Side-chain swaps in a nanobody against a NifU-like protein

Target, the NifU-like protein of Rhodoblastus acidophilus (possibly one domain of it): MSDDEMLSVIAQCIDEARPGIQADGGDIALLGVKGQRIEVKLTGKCLTCALAGQTLGALRKKIMQRIDRPLMVVPVMA

Starting nanobody: QVQLVESGGGLVQAGDSLRLSCAASGRTPRFFMAGWFRQALGKEREFVAVINTILDDTYYTDSVKGRFTISRDNAKNTVYLQMNSLKPEDTAVYYCARSSYYYGLGNRREDDFNYWGQGTQVTVSS

Computed backbone of the complex, before any changes:
Amino acid sequence: MSDDEMLSVIAQCIDEARPGIQADGGDIALLGVKGQRIEVKLTGKCLTCALAGQTLGALRKKIMQRIDRPLMVVPVMA
Amino acid sequence: QVQLVESGGGLVQAGDSLRLSCAASGRTPRFFMAGWFRQALGKEREFVAVINTILDDTYYTDSVKGRFTISRDNAKNTVYLQMNSLKPEDTAVYYCARSSYYYGLGNRREDDFNYWGQGTQVTVSS
């Protein structure tokens, strides 16, 4: 899988996840992929708490169903 | 360091077409989103169109849908806005905007974009 194809899959997964995140009062943006780390920006109320963990875990699960590489979803300050 | 430069603006008649271009130069990051905003005299700047550069999906504000088309040429690091069937109410300064973040489609806010051009004037006379 090329880097461009991988980014396309990740973007699709984010688009599928965003309605639920927005319903909880947050938002998510993709910053890019560095090595095995998918870097994202979380915004909104209390996204650094337990809700953020559930959000990132659900997103990682969705991504790993489509990409056969060991990837992690990591929130970054941007 | 990053410069976005709009071109293609001008004075045209109602019903005419114009194509705006937005070239990015300098040490450019990977852009995930590109869009156009416009500001009419005495009004707040408003969203016009967005393209995500990963999936090539587009979204337009209702008043331009069917008349305007956003597109890109990655080889030239350039984004275009084809404006057909122009109306006097399309008169505005048009701003190119880009983001190194991917937010998805929909009406975009100015805060979703972290790189901005200086604007190009489009004037449509009746």
């Amino acid at each position: 899988m090329s880097d461009d194809e991988m980014l396309s899959v990740i973007a699709q997964c984010i688009d599928e996840a965003r309605p639920g995140i927005q319903a909880d009062g947050g938002d998510i943006a993709l910053l890019g992929v560095k090595g095995q780390r998918i870097e994202v920006k979380l915004t909104g109320k209390c996204l650094t708490c337990a809700l953020a963990g559930q959000t990132l875990g659900a997103l990682r699960k969705k991504i790993m169903q489509r990409i056969d590489r060991p990837l992690m979803v990591v929130p970054v300050m941007a | 360091q990053v410069q976005l430069v709009e071109s293609g603006g001008g004075l045209v008649q109602a019903g005419d077409s114009l194509r705006l271009s937005c070239a990015a130069s300098g040490r450019t990051p990977r852009f995930f989103m590109a869009g156009w905003f416009r500001q009419a005299l005495g009004k707040e700047r408003e969203f016009v169109a967005v393209i995500n550069t990963i999936l090539d999906d587009t979204y337009y504000t209702d008043s331009v849908k069917g008349r305007f088309t956003i597109s890109r040429d990655n080889a030239k690091n350039t984004v275009y806005l084809q404006m057909n069937s122009l109306k006097p109410e399309d008169t505005a300064v048009y701003y190119c905007a880009r983001s190194s973040y991917y937010y998805g489609l929909g009406n975009r806010r100015e805060d979703d974009f972290n790189y901005w051009g200086q604007g190009t004037q489009v004037t449509v006379s009746s």

The target site has a helical part (Asp4, Leu7, Ser8, Ala11, Gln12, Asp15, Arg18) and a strand part (Ile28 through Gly32, and Lys41). Numbering is sequential along each chain, without an antibody scheme. All structures here are computed, so every effect on binding is a prediction rather than a measurement. Each candidate makes its swaps in the template, the best nanobody so far.

Candidate 1 swaps asparagine 107 to serine, at a CDR3 position with no lasting target contact. The predicted consequence for complex formation: essentially no difference, so the template stays. Ser107 makes no lasting contact either, which probably explains the tolerance.

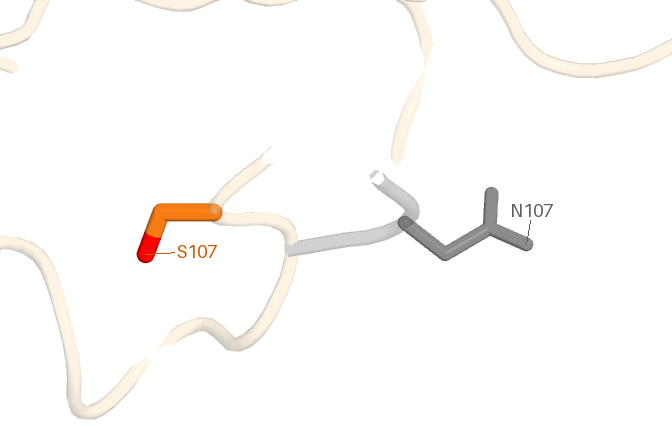
Asparagine 107 to serine, old binder overlaid on the new pose, with the old side chain gray, the new orange, and target residues (blue in close-ups) too distant to draw. In every panel, a dashed line is a polar contact in that particular model; the text counts only contacts that most of the models share.

Candidate 2 swaps phenylalanine 32 to glutamine and tyrosine 102 to isoleucine. Phe32, in CDR1, rests on target Gly32. Tyr102, in CDR3, lies against target Ala11, Asp15 and Leu30, hydrogen-bonds to Asp15, and pairs backbone to backbone with Leu30. As modeled, the pair appears to impair binding severely. No reliable binding pose emerges. Losing either ring could be responsible.

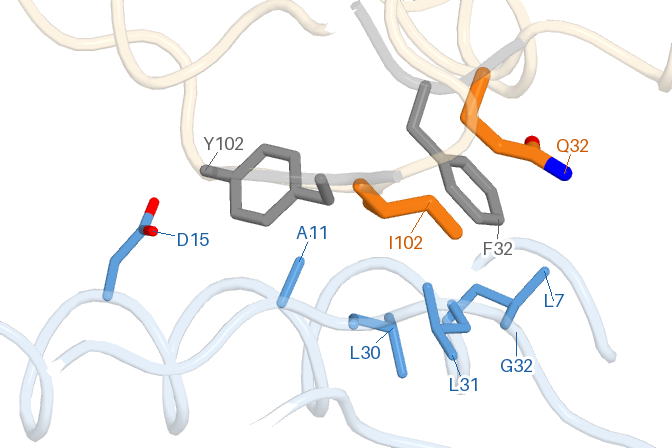
Tyrosine 102 to isoleucine and phenylalanine 32 to glutamine, with target Ala11, Asp15, Leu30 and Gly32.

Candidate 3 swaps tyrosine 103 to aspartate. This CDR3 tyrosine leans on target Ala29 and has a backbone hydrogen bond to target Arg18. Predicted affinity after the swap: greatly reduced. The nanobody cannot be placed with confidence. Aspartate likely removes nonpolar cover from Ala29 while bringing negative charge near target Asp27.

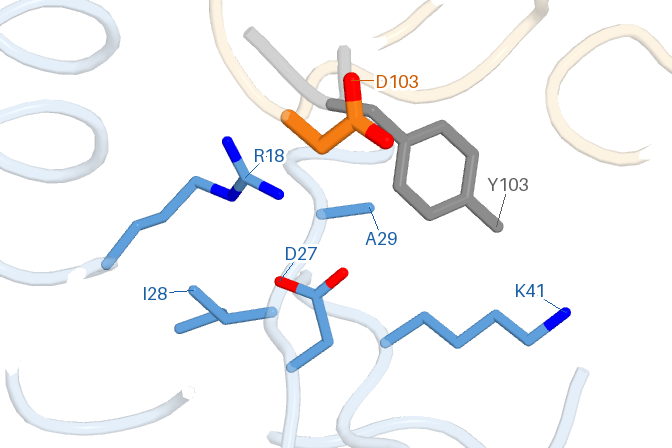
Tyrosine 103 to aspartate, with target Arg18, Asp27 and Ala29.

Candidate 4 swaps phenylalanine 32 to leucine, replacing the ring over target Gly32. In silico, affinity declines relative to the template, and the pose becomes uncertain. Glycine leaves the strand backbone exposed, and a flat ring may cover it better than a shorter, branched chain.

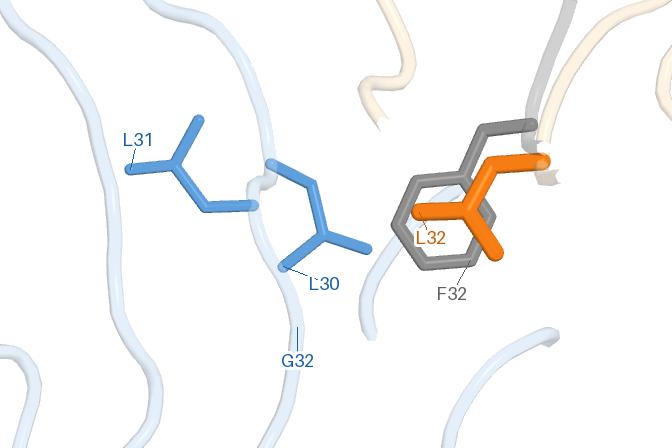
Phenylalanine 32 to leucine, with target Leu30, Leu31 and Gly32.

Candidate 5 swaps isoleucine 54 to lysine and tyrosine 102 to phenylalanine. Ile54, in CDR2, sits against target Leu7, Ser8 and Ala11, while Tyr102 bonds to target Asp15. The change is predicted to hurt badly, leaving no trustworthy pose. A charge on a mostly nonpolar patch and a missing hydroxyl are both plausible causes.

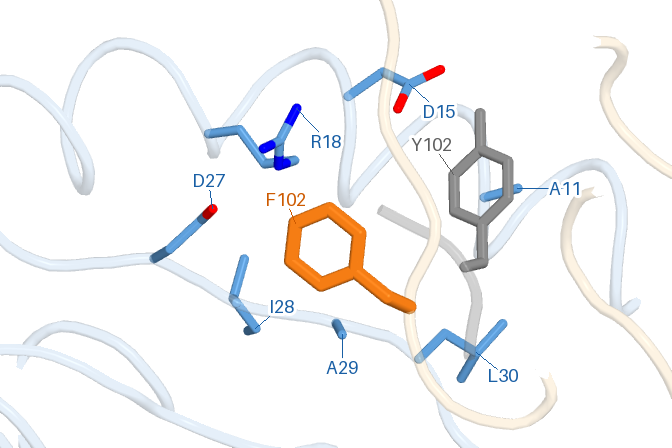
Tyrosine 102 to phenylalanine, overlaid on the earlier pose, with target Ala11, Asp15 and Leu30.

Candidate 6 swaps phenylalanine 32 to methionine and isoleucine 54 to leucine, at the contacts with target Gly32 and the helix. The computed effect on complex formation is negligible, and neither swap is kept. Met32 meets target Leu30 instead. Leu54 retains target Leu7 and Ser8, loses Ala11, and adds a backbone hydrogen bond to Ser8. Both remain hydrophobic, and flexible methionine may adapt at position 32 where leucine cannot, though the swaps could also offset each other.

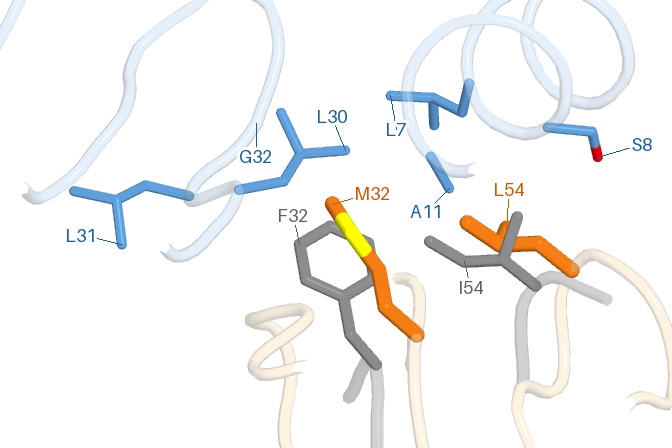
Isoleucine 54 to leucine and phenylalanine 32 to methionine, with target Leu7, Ser8, Leu30 and Gly32.

Candidate 7 swaps threonine 28 to serine and serine 100 to threonine. Thr28, in CDR1, has no persistent contact, and Ser100, in CDR3, grazes target Leu30 and Leu31. The modeled pair appears to enhance binding, and this becomes the template. The contacts are unchanged and do not explain the gain or reveal which swap matters.

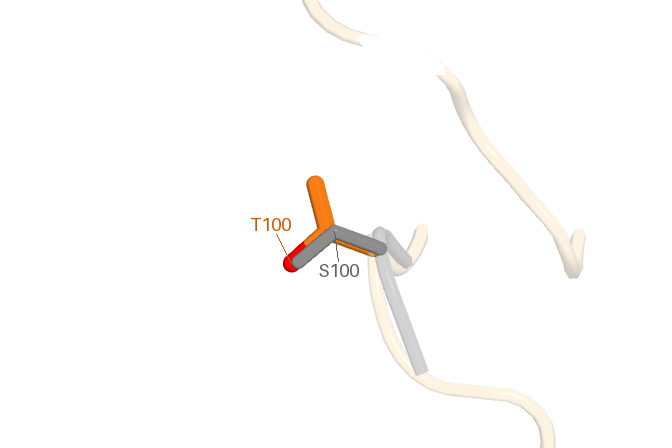
Serine 100 to threonine, with no target residue near enough to draw.

Candidate 8 swaps aspartate 57 to arginine. This CDR2 aspartate sits near the similarly charged target Asp15. Expected affinity for the target: reduced. Arg57 only brushes Asp15 and forms no salt bridge, so the charge reversal apparently buys little. The contacts leave the loss itself unexplained.

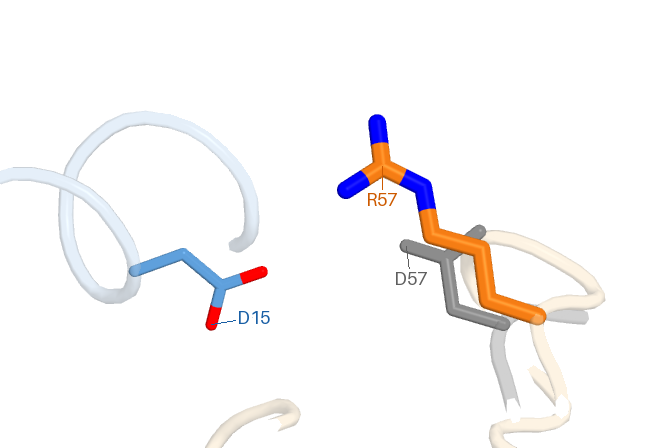
Aspartate 57 to arginine, with target Asp15.

Candidate 9 swaps tyrosine 102 to phenylalanine alone, at the residue spanning target Ala11, Asp15 and Leu30. Computed affinity falls far below the template's, with no dependable pose. Only the hydroxyl is removed, which suggests that its hydrogen bond to Asp15 anchors the loop. This swap could suffice to explain candidate 5.

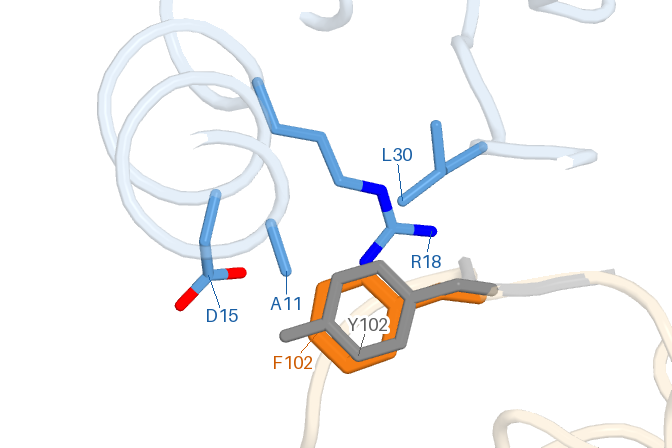
Tyrosine 102 to phenylalanine, with target Ala11, Asp15, Arg18 and Leu30.

Candidate 10 swaps tyrosine 101 to threonine, where CDR3 rests on target Leu31. The change seems to help in the model and joins the template. Thr101 keeps the Leu31 contact, while binder Tyr103 loses its backbone hydrogen bond to target Arg18. Small, beta-branched threonine favors an extended backbone, which may support the pairing of neighboring Tyr102 with the target strand.

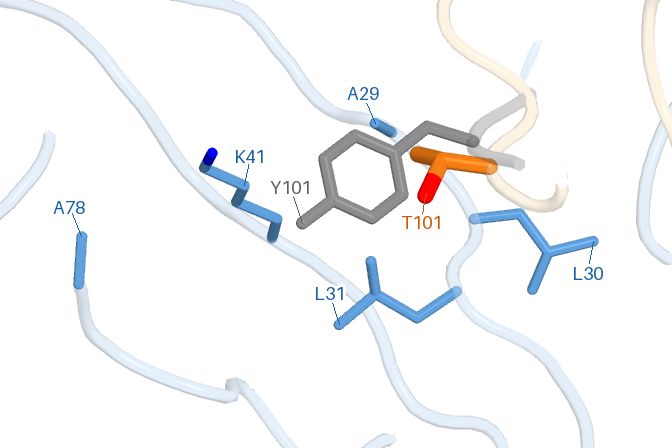
Tyrosine 101 to threonine, with target Ala29, Leu30 and Leu31.

Candidate 11 swaps threonine 101 to phenylalanine at that same Leu31 contact. The predicted consequence for complex formation: a large loss. Yet Phe101 touches target Leu31 and Ala78, the bond to target Arg18 returns, and binder Asp57 no longer sits near target Asp15. These seemingly favorable changes do not explain the result. Both aromatics trail threonine here, suggesting a preference for a compact residue.

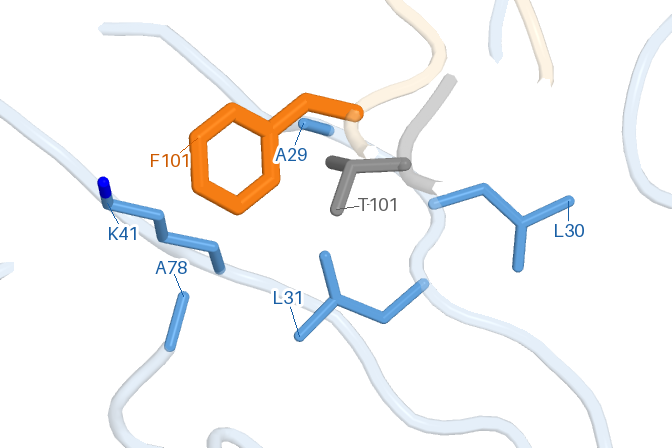
Threonine 101 to phenylalanine, with target Leu31, Lys41 and Ala78.

Candidate 12 swaps isoleucine 54 to methionine and tyrosine 102 to valine. The old residues both touch target Ala11, with Tyr102 also bonding to Asp15 and Leu30. In the model, the pair appears to weaken binding sharply, and no convincing pose remains. Valine lacks both ring and hydroxyl, making it the likelier cause, though methionine is not tested alone.

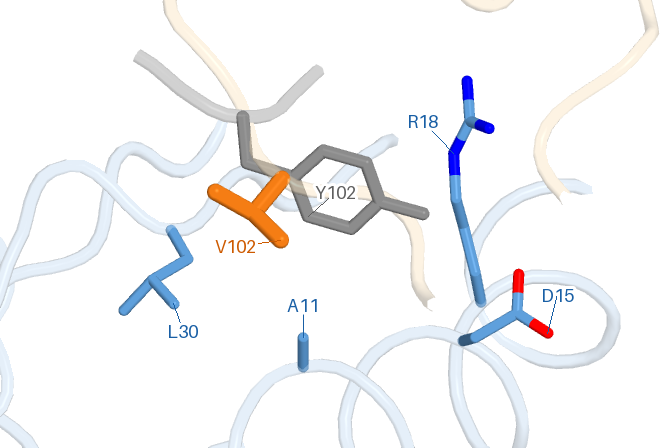
Tyrosine 102 to valine, with target Ala11, Asp15 and Leu30.

Candidate 13 swaps leucine 105 to proline and arginine 109 to proline, two CDR3 residues without steady target contacts. Predicted affinity after the swaps: improved, so both enter the template. Pro105 lightly touches target Asp15 and Arg18, Pro109 has no lasting contact, and binder Ile54 gains a backbone hydrogen bond to target Ser8. Proline restricts the backbone and may hold the loop in its bound shape, but neither swap can be credited individually.

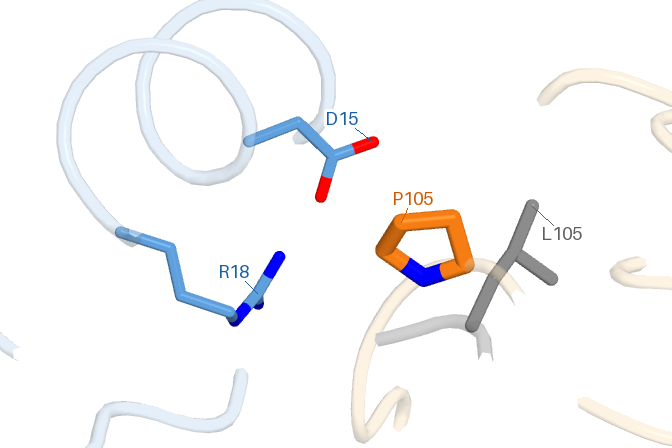
Leucine 105 to proline, with target Asp15 and Arg18.

Candidate 14 swaps isoleucine 54 to tyrosine, against target Leu7, Ser8 and Ala11. In silico, affinity drops below the template's. Tyr54 keeps Leu7 and Ser8, including the backbone bond, but trades Ala11 for target Asp4. Binder Arg30 and Phe32 also gain contacts. The ring may be too bulky to settle beside Ala11, and the added contacts apparently do not compensate.

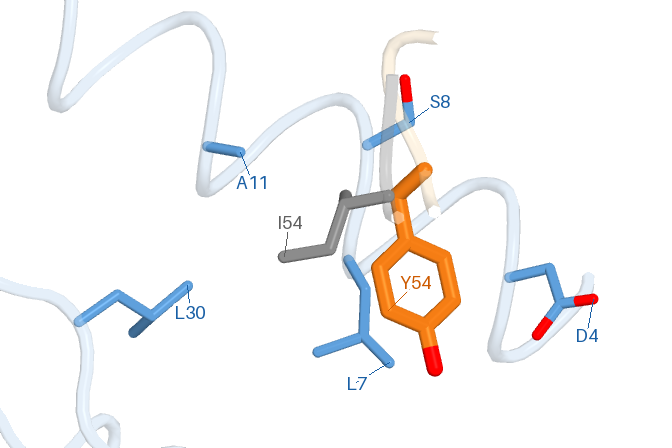
Isoleucine 54 to tyrosine, with target Asp4, Leu7, Ser8 and Ala11.

Candidate 15 swaps isoleucine 54 to leucine and proline 105 to serine. Ile54 lies on the target helix, and Pro105 skims target Asp15 and Arg18. The change is predicted to hurt greatly, and the pose is unresolved. Leucine is tolerated in candidate 6, so lost loop rigidity is a reasonable suspect, but the background differs and neither swap is isolated.

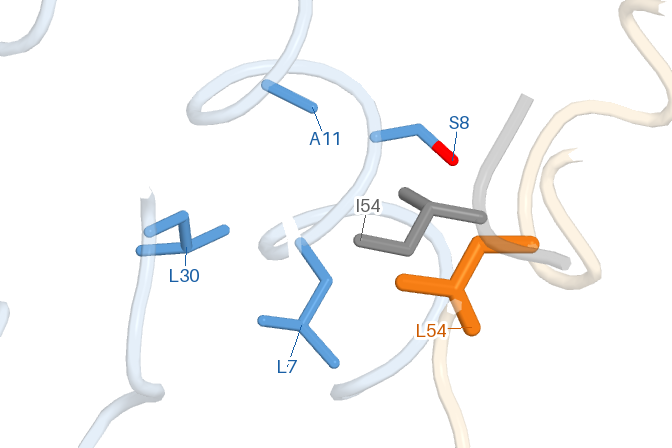
Isoleucine 54 to leucine, overlaid on the earlier pose, with target Leu7, Ser8 and Ala11.

Candidate 16 swaps glycine 104 to glutamate, where CDR3 just reaches target Asp15 and Arg18. The computed consequence for complex formation is a large loss, with no credible pose. Glutamate may crowd the interface, repel Asp15, or disfavor a turn that glycine makes easily.

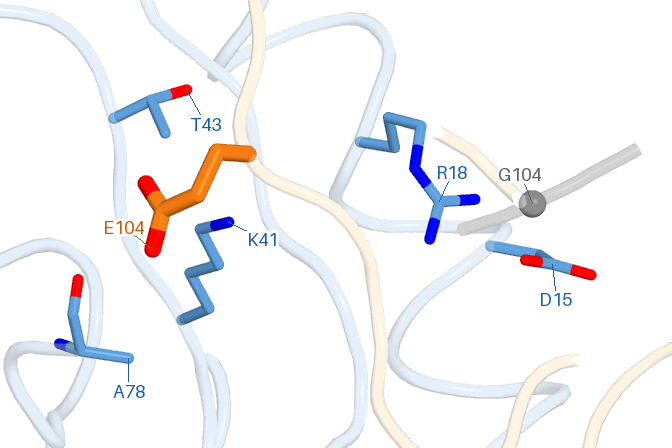
Glycine 104 to glutamate, overlaid on the earlier pose, with target Asp15, Arg18 and Lys41.

The best design is candidate 13, which carries Ser28, Thr100, Thr101, Pro105 and Pro109. Its interface is modeled with confidence, and its predicted binding is far better than the starting nanobody's.

Final sequence: QVQLVESGGGLVQAGDSLRLSCAASGRSPRFFMAGWFRQALGKEREFVAVINTILDDTYYTDSVKGRFTISRDNAKNTVYLQMNSLKPEDTAVYYCARSTTYYGPGNRPEDDFNYWGQGTQVTVSS

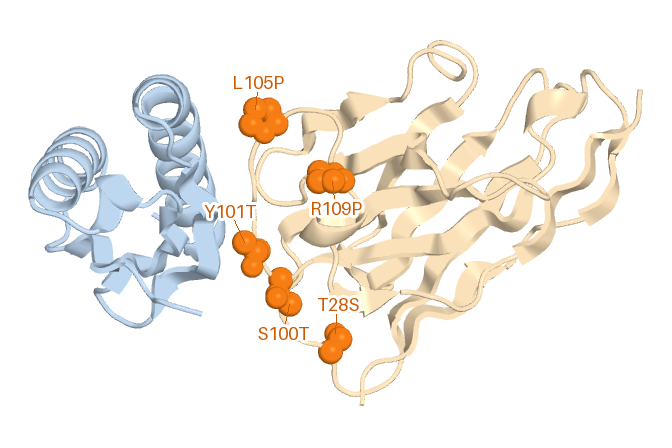
The whole final complex, with the target pale blue, the binder pale orange, and side chains that differ from the start as orange spheres.

Against this target, the predictions favor a binder that bridges helix and strand through Tyr102, with its hydroxyl available to target Asp15 and its backbone paired with target Leu30. Around it they favor compact threonine at 101 on target Leu31, tyrosine at 103 on target Ala29, and glycine at 104. Pro105 with Pro109, and Ser28 with Thr100, are supported as pairs.

On the helix, the predictions favor a medium-sized aliphatic residue at binder position 54, and over target Gly32 they support retaining Phe32. Binder Arg30 forms a salt bridge with target Asp4, and binder Leu55 covers target Ser8, Ala11 and Gln12, though neither is varied. The predictions argue against replacing Tyr102, and against acids at 103 or 104, aromatics at 54 or 101, leucine at 32, and arginine at 57.